The target is a TraR/DksA family transcriptional regulator from Streptomyces, or possibly one domain of it. The site was a largely hydrophobic helix face and an adjoining loop.

Target sequence: MSVISPARTHPAVVHPHHLPAPIADQADELLDQADQHADHRNLAASALIHAQVIHLIGIRPPASGELARCTCQACYCSVIFDAAKARTYLDGTVEFVQCETCADEHRLTGDE

Starting minibinder: GPAIFRYEAGDLRLIFIFSENKIVIAIGSEEYADEIRSLIKKNFPEFDVTFKDGEFILIRKPQ

Predicted structure:
């Protein structure tokens, strides 16, 4: 009897340029909608949308239950990743989000 | 193995278990069951959904 291995891998980080453009756009729109639901305290709706994005792009479910998108001003990496690993910084009064890679490679501004 | 994501806020408790063609959504309280069923139908239209023993079982439709 032969063993057929492999489970599909679920990356912890998804690079938008590795997704078909329609899928990357859909994930981005869904994450905006999840944020809007969370802002209005529609928590079940927000949770289901995060589950939908996890399923759509094949990312490993985040430990926090939420996804974030990198909005680092030093580059346009735009990766989708576990929100618990996000580093935030201010540029003026505007808050930006860095993934671990961008936080490591780019100085957080706003502390100057 | 399957990927598991857990969500809690207030009285809302959800456990999502992802497999290749199946999603299980365990709920902590049946108080939210009708709302979650509606959201499942809206957000996962490509799946057939059944509910048993506090869990929604989503199976991908053949086409």
């Amino acid at each position: 009897m032969s063993v057929i291995s492999p489970a599909r891998t679920h990356p912890a980080v998804v690079h938008p340029h590795h997704l078909p453009a329609p899928i990357a756009d859909q994930a981005d729109e869904l994450l905006d909608q999840a944020d809007q639901h969370a802002d209005h305290r529609n928590l079940a709706a927000s949770a289901l949308i995060h589950a939908q994005v996890i399923h759509l792009i094949g990312i490993r479910p985040p430990a926090s239950g939420e996804l974030a998108r990198c909005t680092c001003q030093a580059c346009y990496c735009s990766v989708i990743f576990d929100a618990a690993k996000a580093r935030t910084y201010l540029d003026g009064t505007v808050e930006f989000v860095q993934c671990e890679t961008c936080a490591d490679e780019h100085r957080l501004t706003g502390d100057e | 193995g399957p990927a598991i994501f857990r969500y809690e806020a207030g009285d809302l408790r959800l456990i999502f278990i992802f497999s290749e063609n199946k999603i299980v959504i365990a709920i902590g309280s049946e108080e939210y069951a009708d709302e979650i069923r509606s959201l499942i139908k809206k957000n996962f239209p490509e799946f057939d959904v059944t509910f048993k023993d506090g869990e929604f079982i989503l199976i991908r439709k053949p086409q």

None of these binders was made or tested, so structures and binding effects alike are predictions. The starting binder laid mostly nonpolar side chains along the target helix, from Leu43 to His55, and reached Pro61 in the loop. Each step mutated the current lead, and only improvements were carried forward.

## Step 1: A3Q

Ala3, in the binder's first strand, packed against target Pro61. The binder bearing A3Q was predicted to stick less well than the starting design. No reliable pose emerged, leaving the loss unexplained.

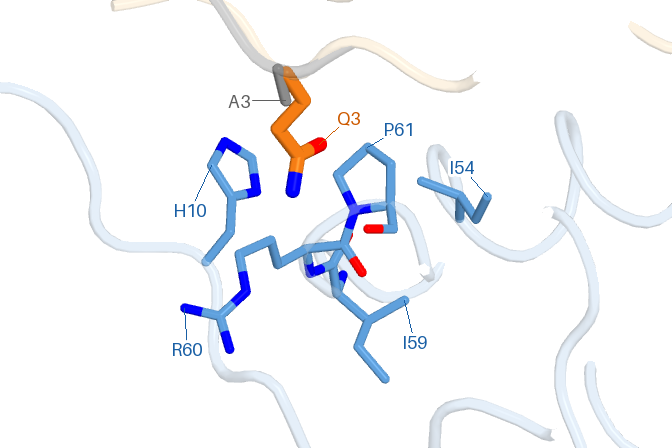
A3Q overlaid near target His10, Ile54 and Pro61, with the old side chain gray, the new one orange and target residues blue. Only one of the repeated predictions is pictured each time, with dashes for its possible hydrogen bonds; the discussion ignores those that don't recur across predictions.

## Step 2: N43T

Binder Asn43, in the helix, rested on target Gln52. Following N43T, predicted binding was essentially unaltered, and the mutation was not kept. Threonine still met Gln52, although binder Leu39 lost its packing on target Leu48. One small polar residue could apparently replace another here.

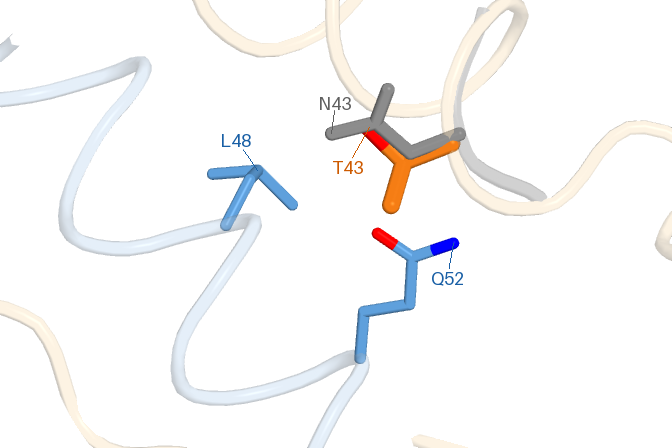
N43T beside target Leu48 and Gln52.

## Step 3: F5V+F18L+F47T+R60S

Binder Phe5 packed on target Ile54, Phe18 on Ala51 and Ile54, and Phe47 on His55, to which binder Arg60 hydrogen-bonded. This variant was dropped, with far worse predicted binding and no dependable pose. Shrinking all these side chains probably uncovered the end of the target helix, though no single mutation could be blamed.

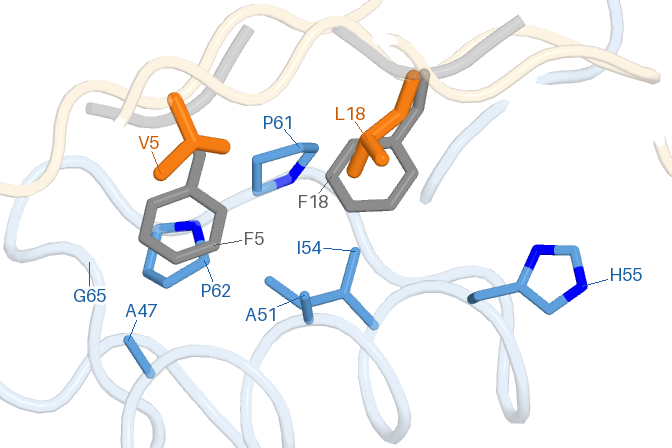
F5V and F18L overlaid near target Ala51, Ile54 and His55.

## Step 4: L14T

Leu14, in the binder's second strand, only grazed target Ala47 and Leu48. Compared with the current lead, L14T produced much looser predicted binding. The complex could not be modelled with confidence. Such light contacts hardly explain the loss, but leucine may have supported the hydrophobic side chains around it.

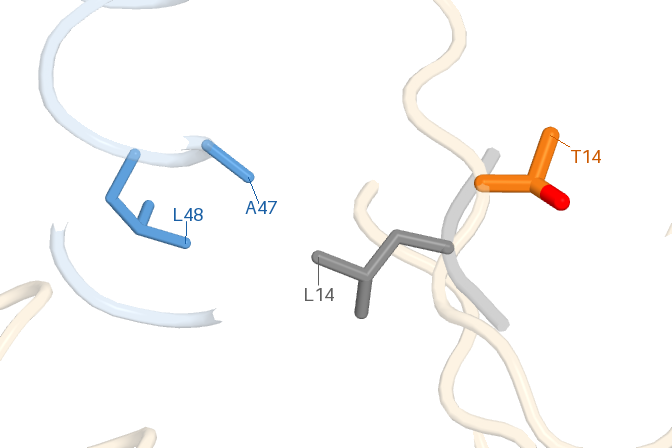
L14T overlaid near target Ala47 and Leu48.

## Step 5: F18R

Binder Phe18 covered target Ala51 and Ile54. With F18R, the modelled hold on the target loosened sharply, and the pose became uncertain. Arginine probably brought a charge onto a nonpolar patch that could not compensate for it.

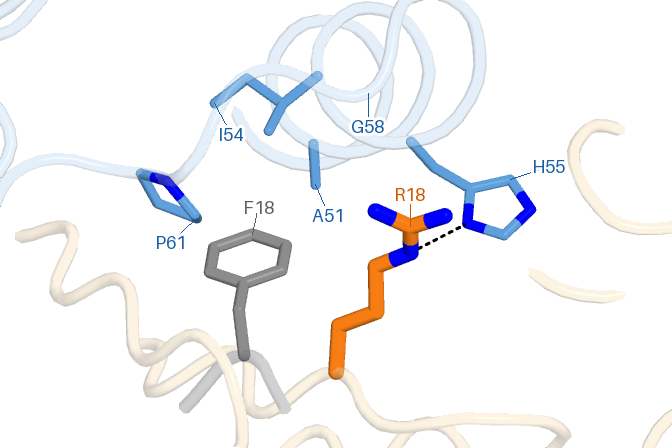
F18R near target Ala51, Ile54 and His55.

## Step 6: V49A

Val49, in the binder's fourth strand, had no steady contact with the target. The binder bearing V49A was predicted to stick better and became the current lead. Alanine made no steady contact either, but binder Phe5 now packed on target Leu67, while Arg6 gained a salt bridge with Glu66 and a backbone hydrogen bond with Leu67. The effect seemed indirect, perhaps a resettling of the binder's sheet.

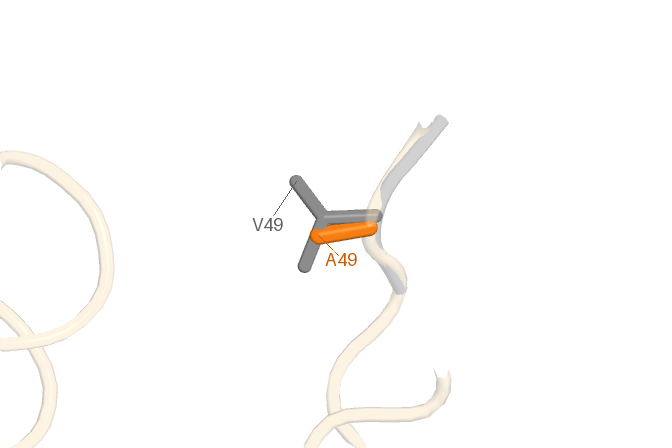
V49A, with no target residue close enough to be drawn.

## Step 7: P2S+A3G+R6V+L39Y

Binder Pro2 and Ala3 brushed the target loop around Pro61, Arg6 engaged Glu66 and Leu67, and Leu39 packed on Ala44, Ala45 and Leu48. Following these mutations, predicted binding was greatly reduced. No convincing pose was found. Tyrosine may have crowded the space that leucine filled, but its effect was not isolated.

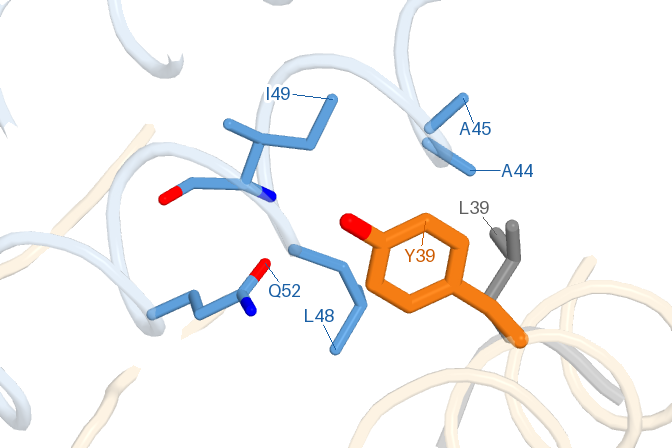
L39Y overlaid near target Ala44, Ala45 and Leu48.

## Step 8: D11G+F16D+K41E+N43L

Binder Phe16 packed on target Leu48 and Ala51, Asn43 lightly touched Gln52 and nearby helix residues, and Asp11 and Lys41 had no steady partners. The variant was discarded, as it was predicted to bind far worse and gave no trustworthy pose. Burying aspartate against leucine would be costly, although the other mutations may have contributed.

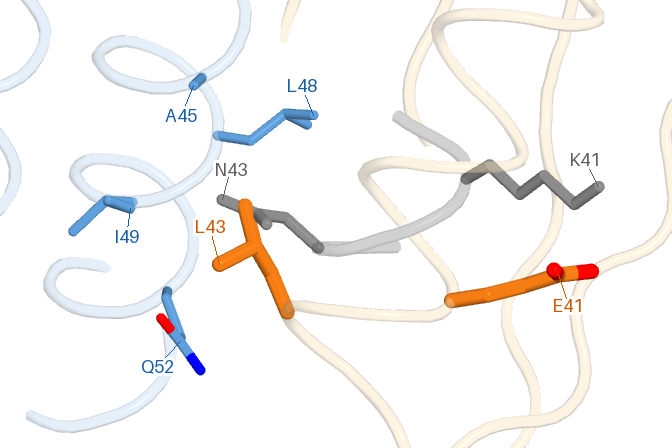
N43L and K41E, shown with target Leu48, Ile49 and Gln52.

## Step 9: F5S+R6K+Y7W+F44I

Binder Phe5 lay on target His50, Ala51, Ile54 and Leu67 to Arg69, while Arg6 paired with Glu66. Tyr7 met Ala47 and Arg69, and Phe44 spanned Leu48, Ala51, Gln52 and His55. Relative to the current lead, this set produced far looser computed binding. The pose was unresolved, but losing the broad phenylalanine rings was a plausible cause.

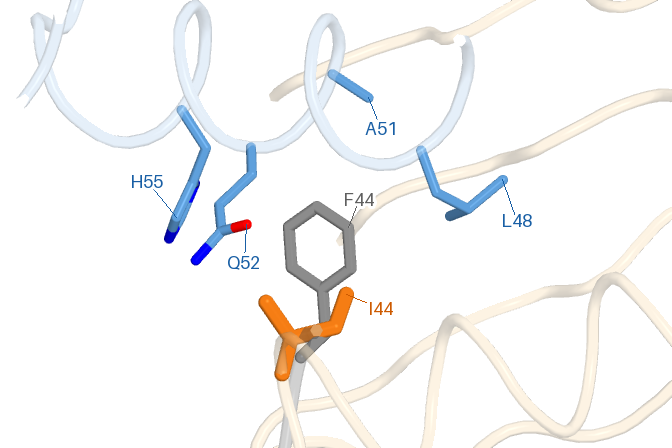
F44I overlaid near target Leu48, Ala51, Gln52 and His55.

## Step 10: A9K+L14S+L39M+N43L

Binder Ala9 packed on target Leu43, and Leu39 on Ala44, Ala45 and Leu48, while Leu14 and Asn43 touched the helix lightly. With these mutations, the predicted hold loosened greatly, and the binder could not be placed reliably. Serine at position 14 echoed the polar swap in step 4, though any of the mutations could have mattered.

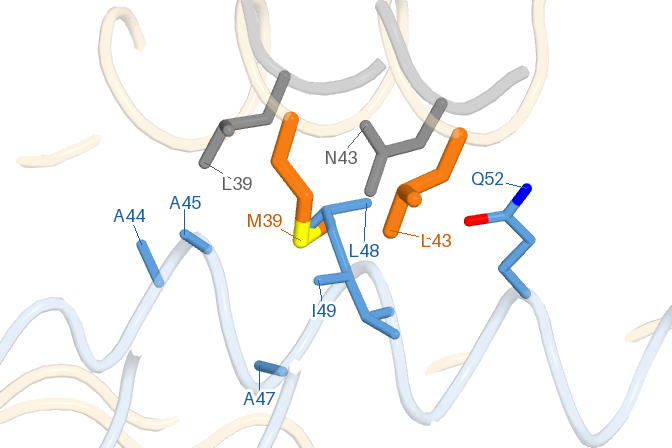
N43L and L39M overlaid near target Ala44, Ala45, Leu48 and Gln52.

## Step 11: R6K

Binder Arg6 formed a salt bridge with target Glu66 and a backbone hydrogen bond with Leu67. The binder bearing R6K was expected to stick about as well as the current lead, which stayed in place. Lysine kept the charge but made no steady contact, suggesting that those interactions contributed little.

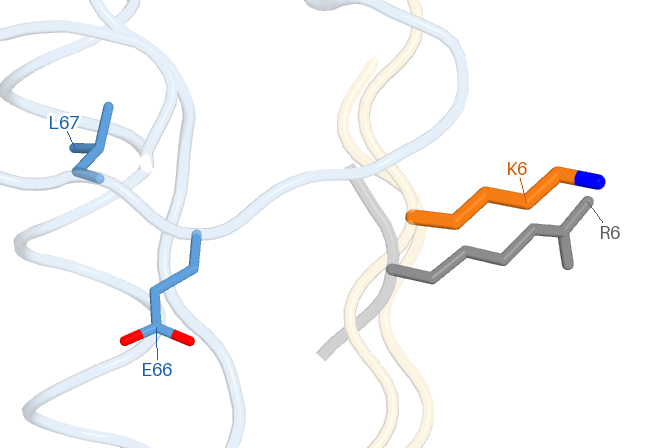
R6K beside target Glu66 and Leu67.

## Step 12: G1L+Y7L+F16L+L39F

Binder Gly1 skimmed target Pro61, Tyr7 met Ala47 and Arg69, Phe16 covered Leu48 and Ala51, and Leu39 lay on Ala44, Ala45 and Leu48. Following these swaps, predicted binding fell steeply, with no credible pose. Every new side chain was hydrophobic, so shape probably mattered as well as nonpolar character.

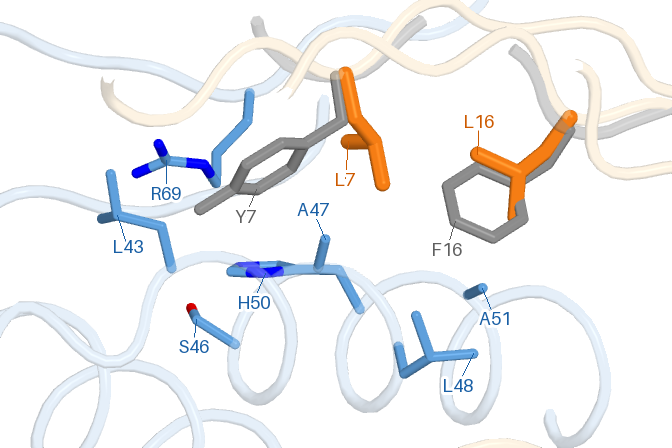
Y7L and F16L overlaid near target Ala47, Leu48 and Ala51.

## Step 13: G1S+P2S+A3Q+R6L

The binder's Gly1, Pro2 and Ala3 barely reached the target loop around Pro61, while Arg6 engaged Glu66 and Leu67. This variant was a keeper, predicted to bind far better, and became the current lead.

Gln3 packed on target His10 and Pro61, Leu6 grazed Gly65, and neither serine made steady contact. Binder Phe5 left Leu67 and gained Pro61, Pro62 and Gly65, while Ile4 lost its contacts with Glu66 and Leu67. The first strand seemed to have found a better seat against the proline-containing loop. Credit belonged to the whole set, especially as A3Q alone had fared worse in the starting design.

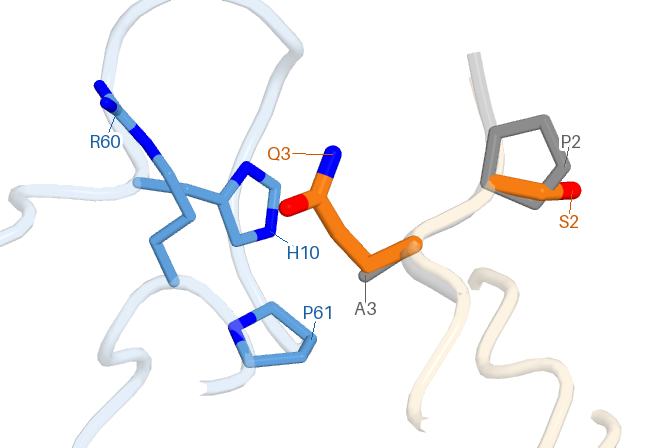
A3Q and P2S near target His10, Arg60 and Pro61.

## Step 14: S1Y

Ser1, at the binder's tip, had no steady target contact. S1Y, compared with the current lead, produced much looser predicted binding. Tyrosine found no steady partner either, so the contacts did not explain the result.

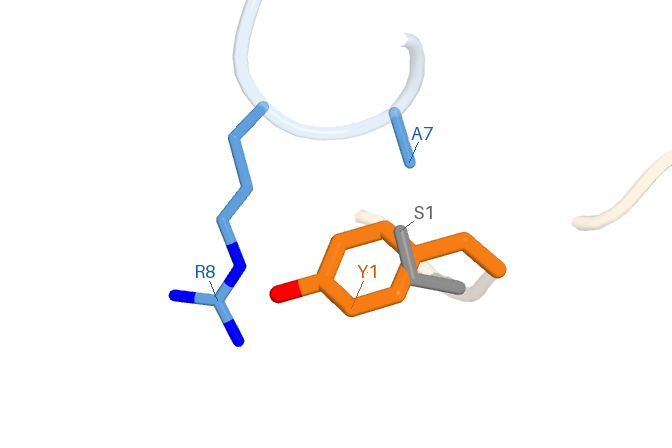
S1Y near target Ala7 and Arg8.

## Step 15: A9L

Binder Ala9, in the first strand, just touched target Leu43. With A9L, the computed hold loosened greatly. Leucine did pack on Leu43, but its bulk may have disturbed the fit nearby. Added contact was no guarantee of improvement.

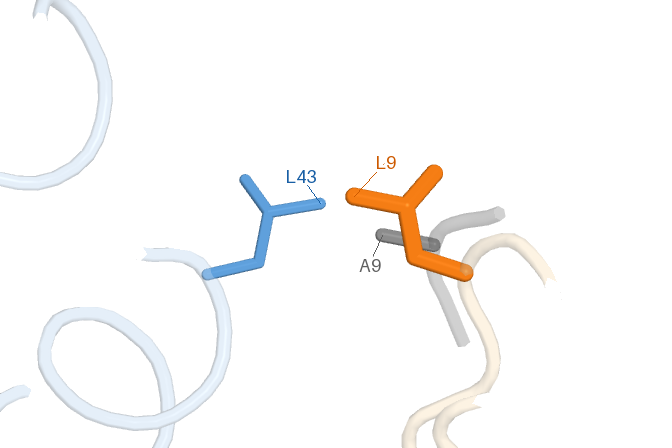
A9L beside target Leu43.

## Step 16: F5S+L14Y+S19I+R60L

Binder Phe5 bridged target His50, Ala51 and Ile54 in the helix and Pro61, Pro62 and Gly65 in the loop. Leu14 brushed Ala47 and Leu48, Arg60 brushed His55, and Ser19 had no steady contact. The binder bearing these mutations was predicted to stick far less well, and its placement was uncertain. Serine was probably too small to bridge helix and loop, though F5S was not tried alone.

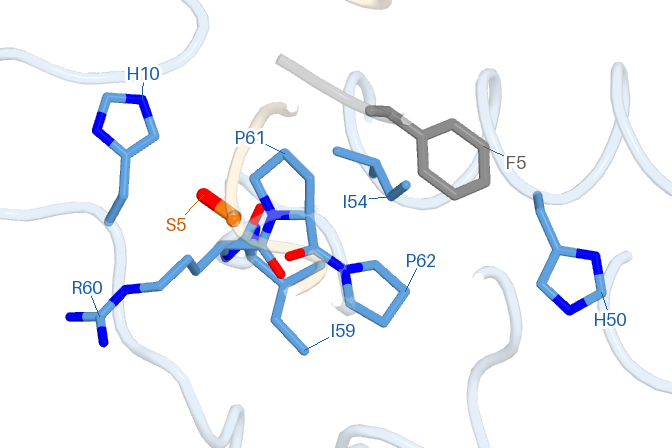
F5S overlaid near target His50, Ile54, Pro61 and Pro62.

## Step 17: I23V+E35K+F44Y+E46Q

Binder Ile23 packed on target His55, which Glu46 also grazed. Glu35 rested on Ala44, and Phe44 covered Leu48, Ala51, Gln52 and His55. Following these mutations, modelled binding was strongly reduced, with no reliable pose. A buried tyrosine hydroxyl or the altered charges might have been responsible, but the effects could not be separated.

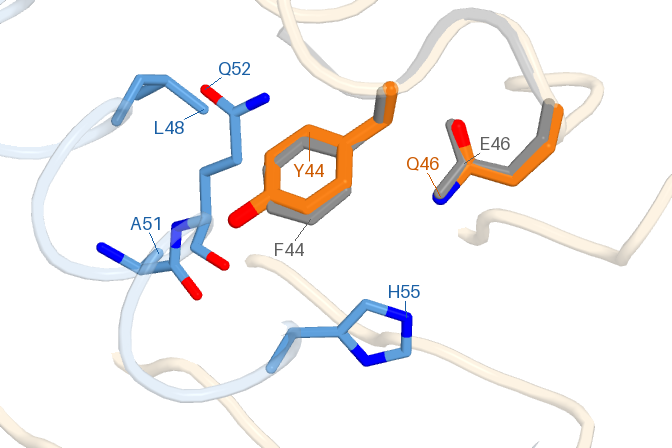
F44Y and E46Q overlaid near target Leu48, Gln52 and His55.

## Step 18: N43L

In the current lead, binder Asn43 packed on target Gln52 and hydrogen-bonded to it through both backbone and side chain. The N43L variant was dropped for far worse predicted binding. Leucine packed on Leu48, Ile49 and Gln52 and kept the backbone bond, but lacked the side-chain one. The pose shifted, pulling binder Phe5 off target His50 and Phe44 off Leu48. Since threonine had been tolerated earlier, this position seemed to favor a small polar residue.

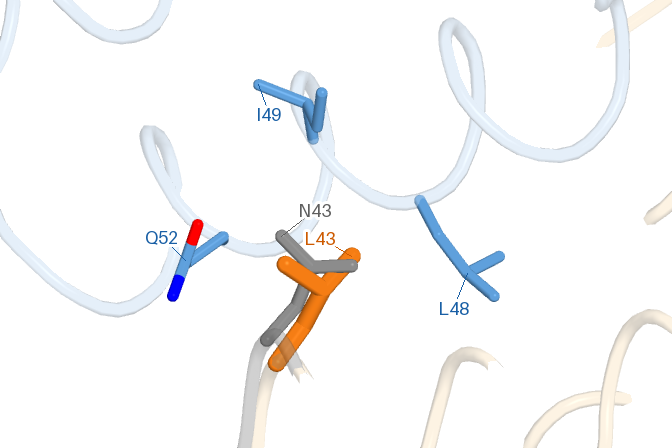
N43L beside target Leu48, Ile49 and Gln52.

## The overall best design

The best design came from step 13 and carried G1S+P2S+A3Q+R6L+V49A. It was predicted to bind far better than the start, with a confidently modelled interface.

Final sequence: SSQIFLYEAGDLRLIFIFSENKIVIAIGSEEYADEIRSLIKKNFPEFDATFKDGEFILIRKPQ

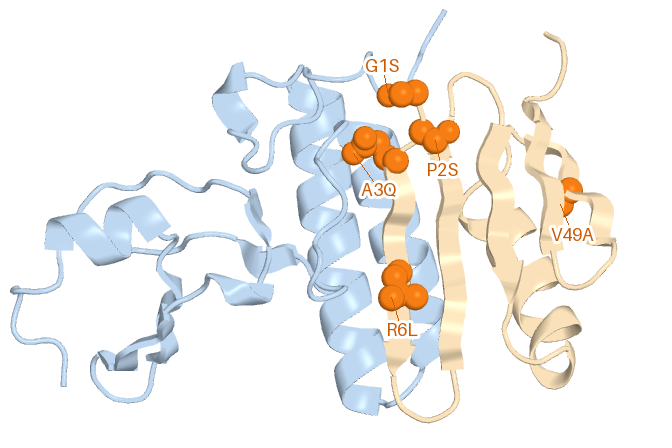
The final complex, with the target pale blue, the binder pale orange and side chains that differ from the start as orange spheres.

## What the target wants

The predictions favored a closely fitted hydrophobic cover over target Ala44, Ala47, Leu48, Ala51, Ile54 and His55. The binder supplied aromatic rings at positions 5, 7, 16, 18, 44 and 47, supported by Leu12, Leu14, Ile23 and Leu39. Single mutations backed Phe18 and Leu14, while the case for the others rested on contacts and combined changes.

At the edges, the models favored Phe5 bridging helix and loop, Gln3 against target His10 and Pro61 when accompanied by Ser1, Ser2 and Leu6, and a small polar residue at binder position 43 facing target Gln52. Alanine was preferred to valine at binder position 49, and a salt bridge to target Glu66 appeared dispensable. The changes to avoid were charged or polar groups in the hydrophobic patch, loss of its aromatic rings, and bulky side chains at binder positions 1, 9 and 43.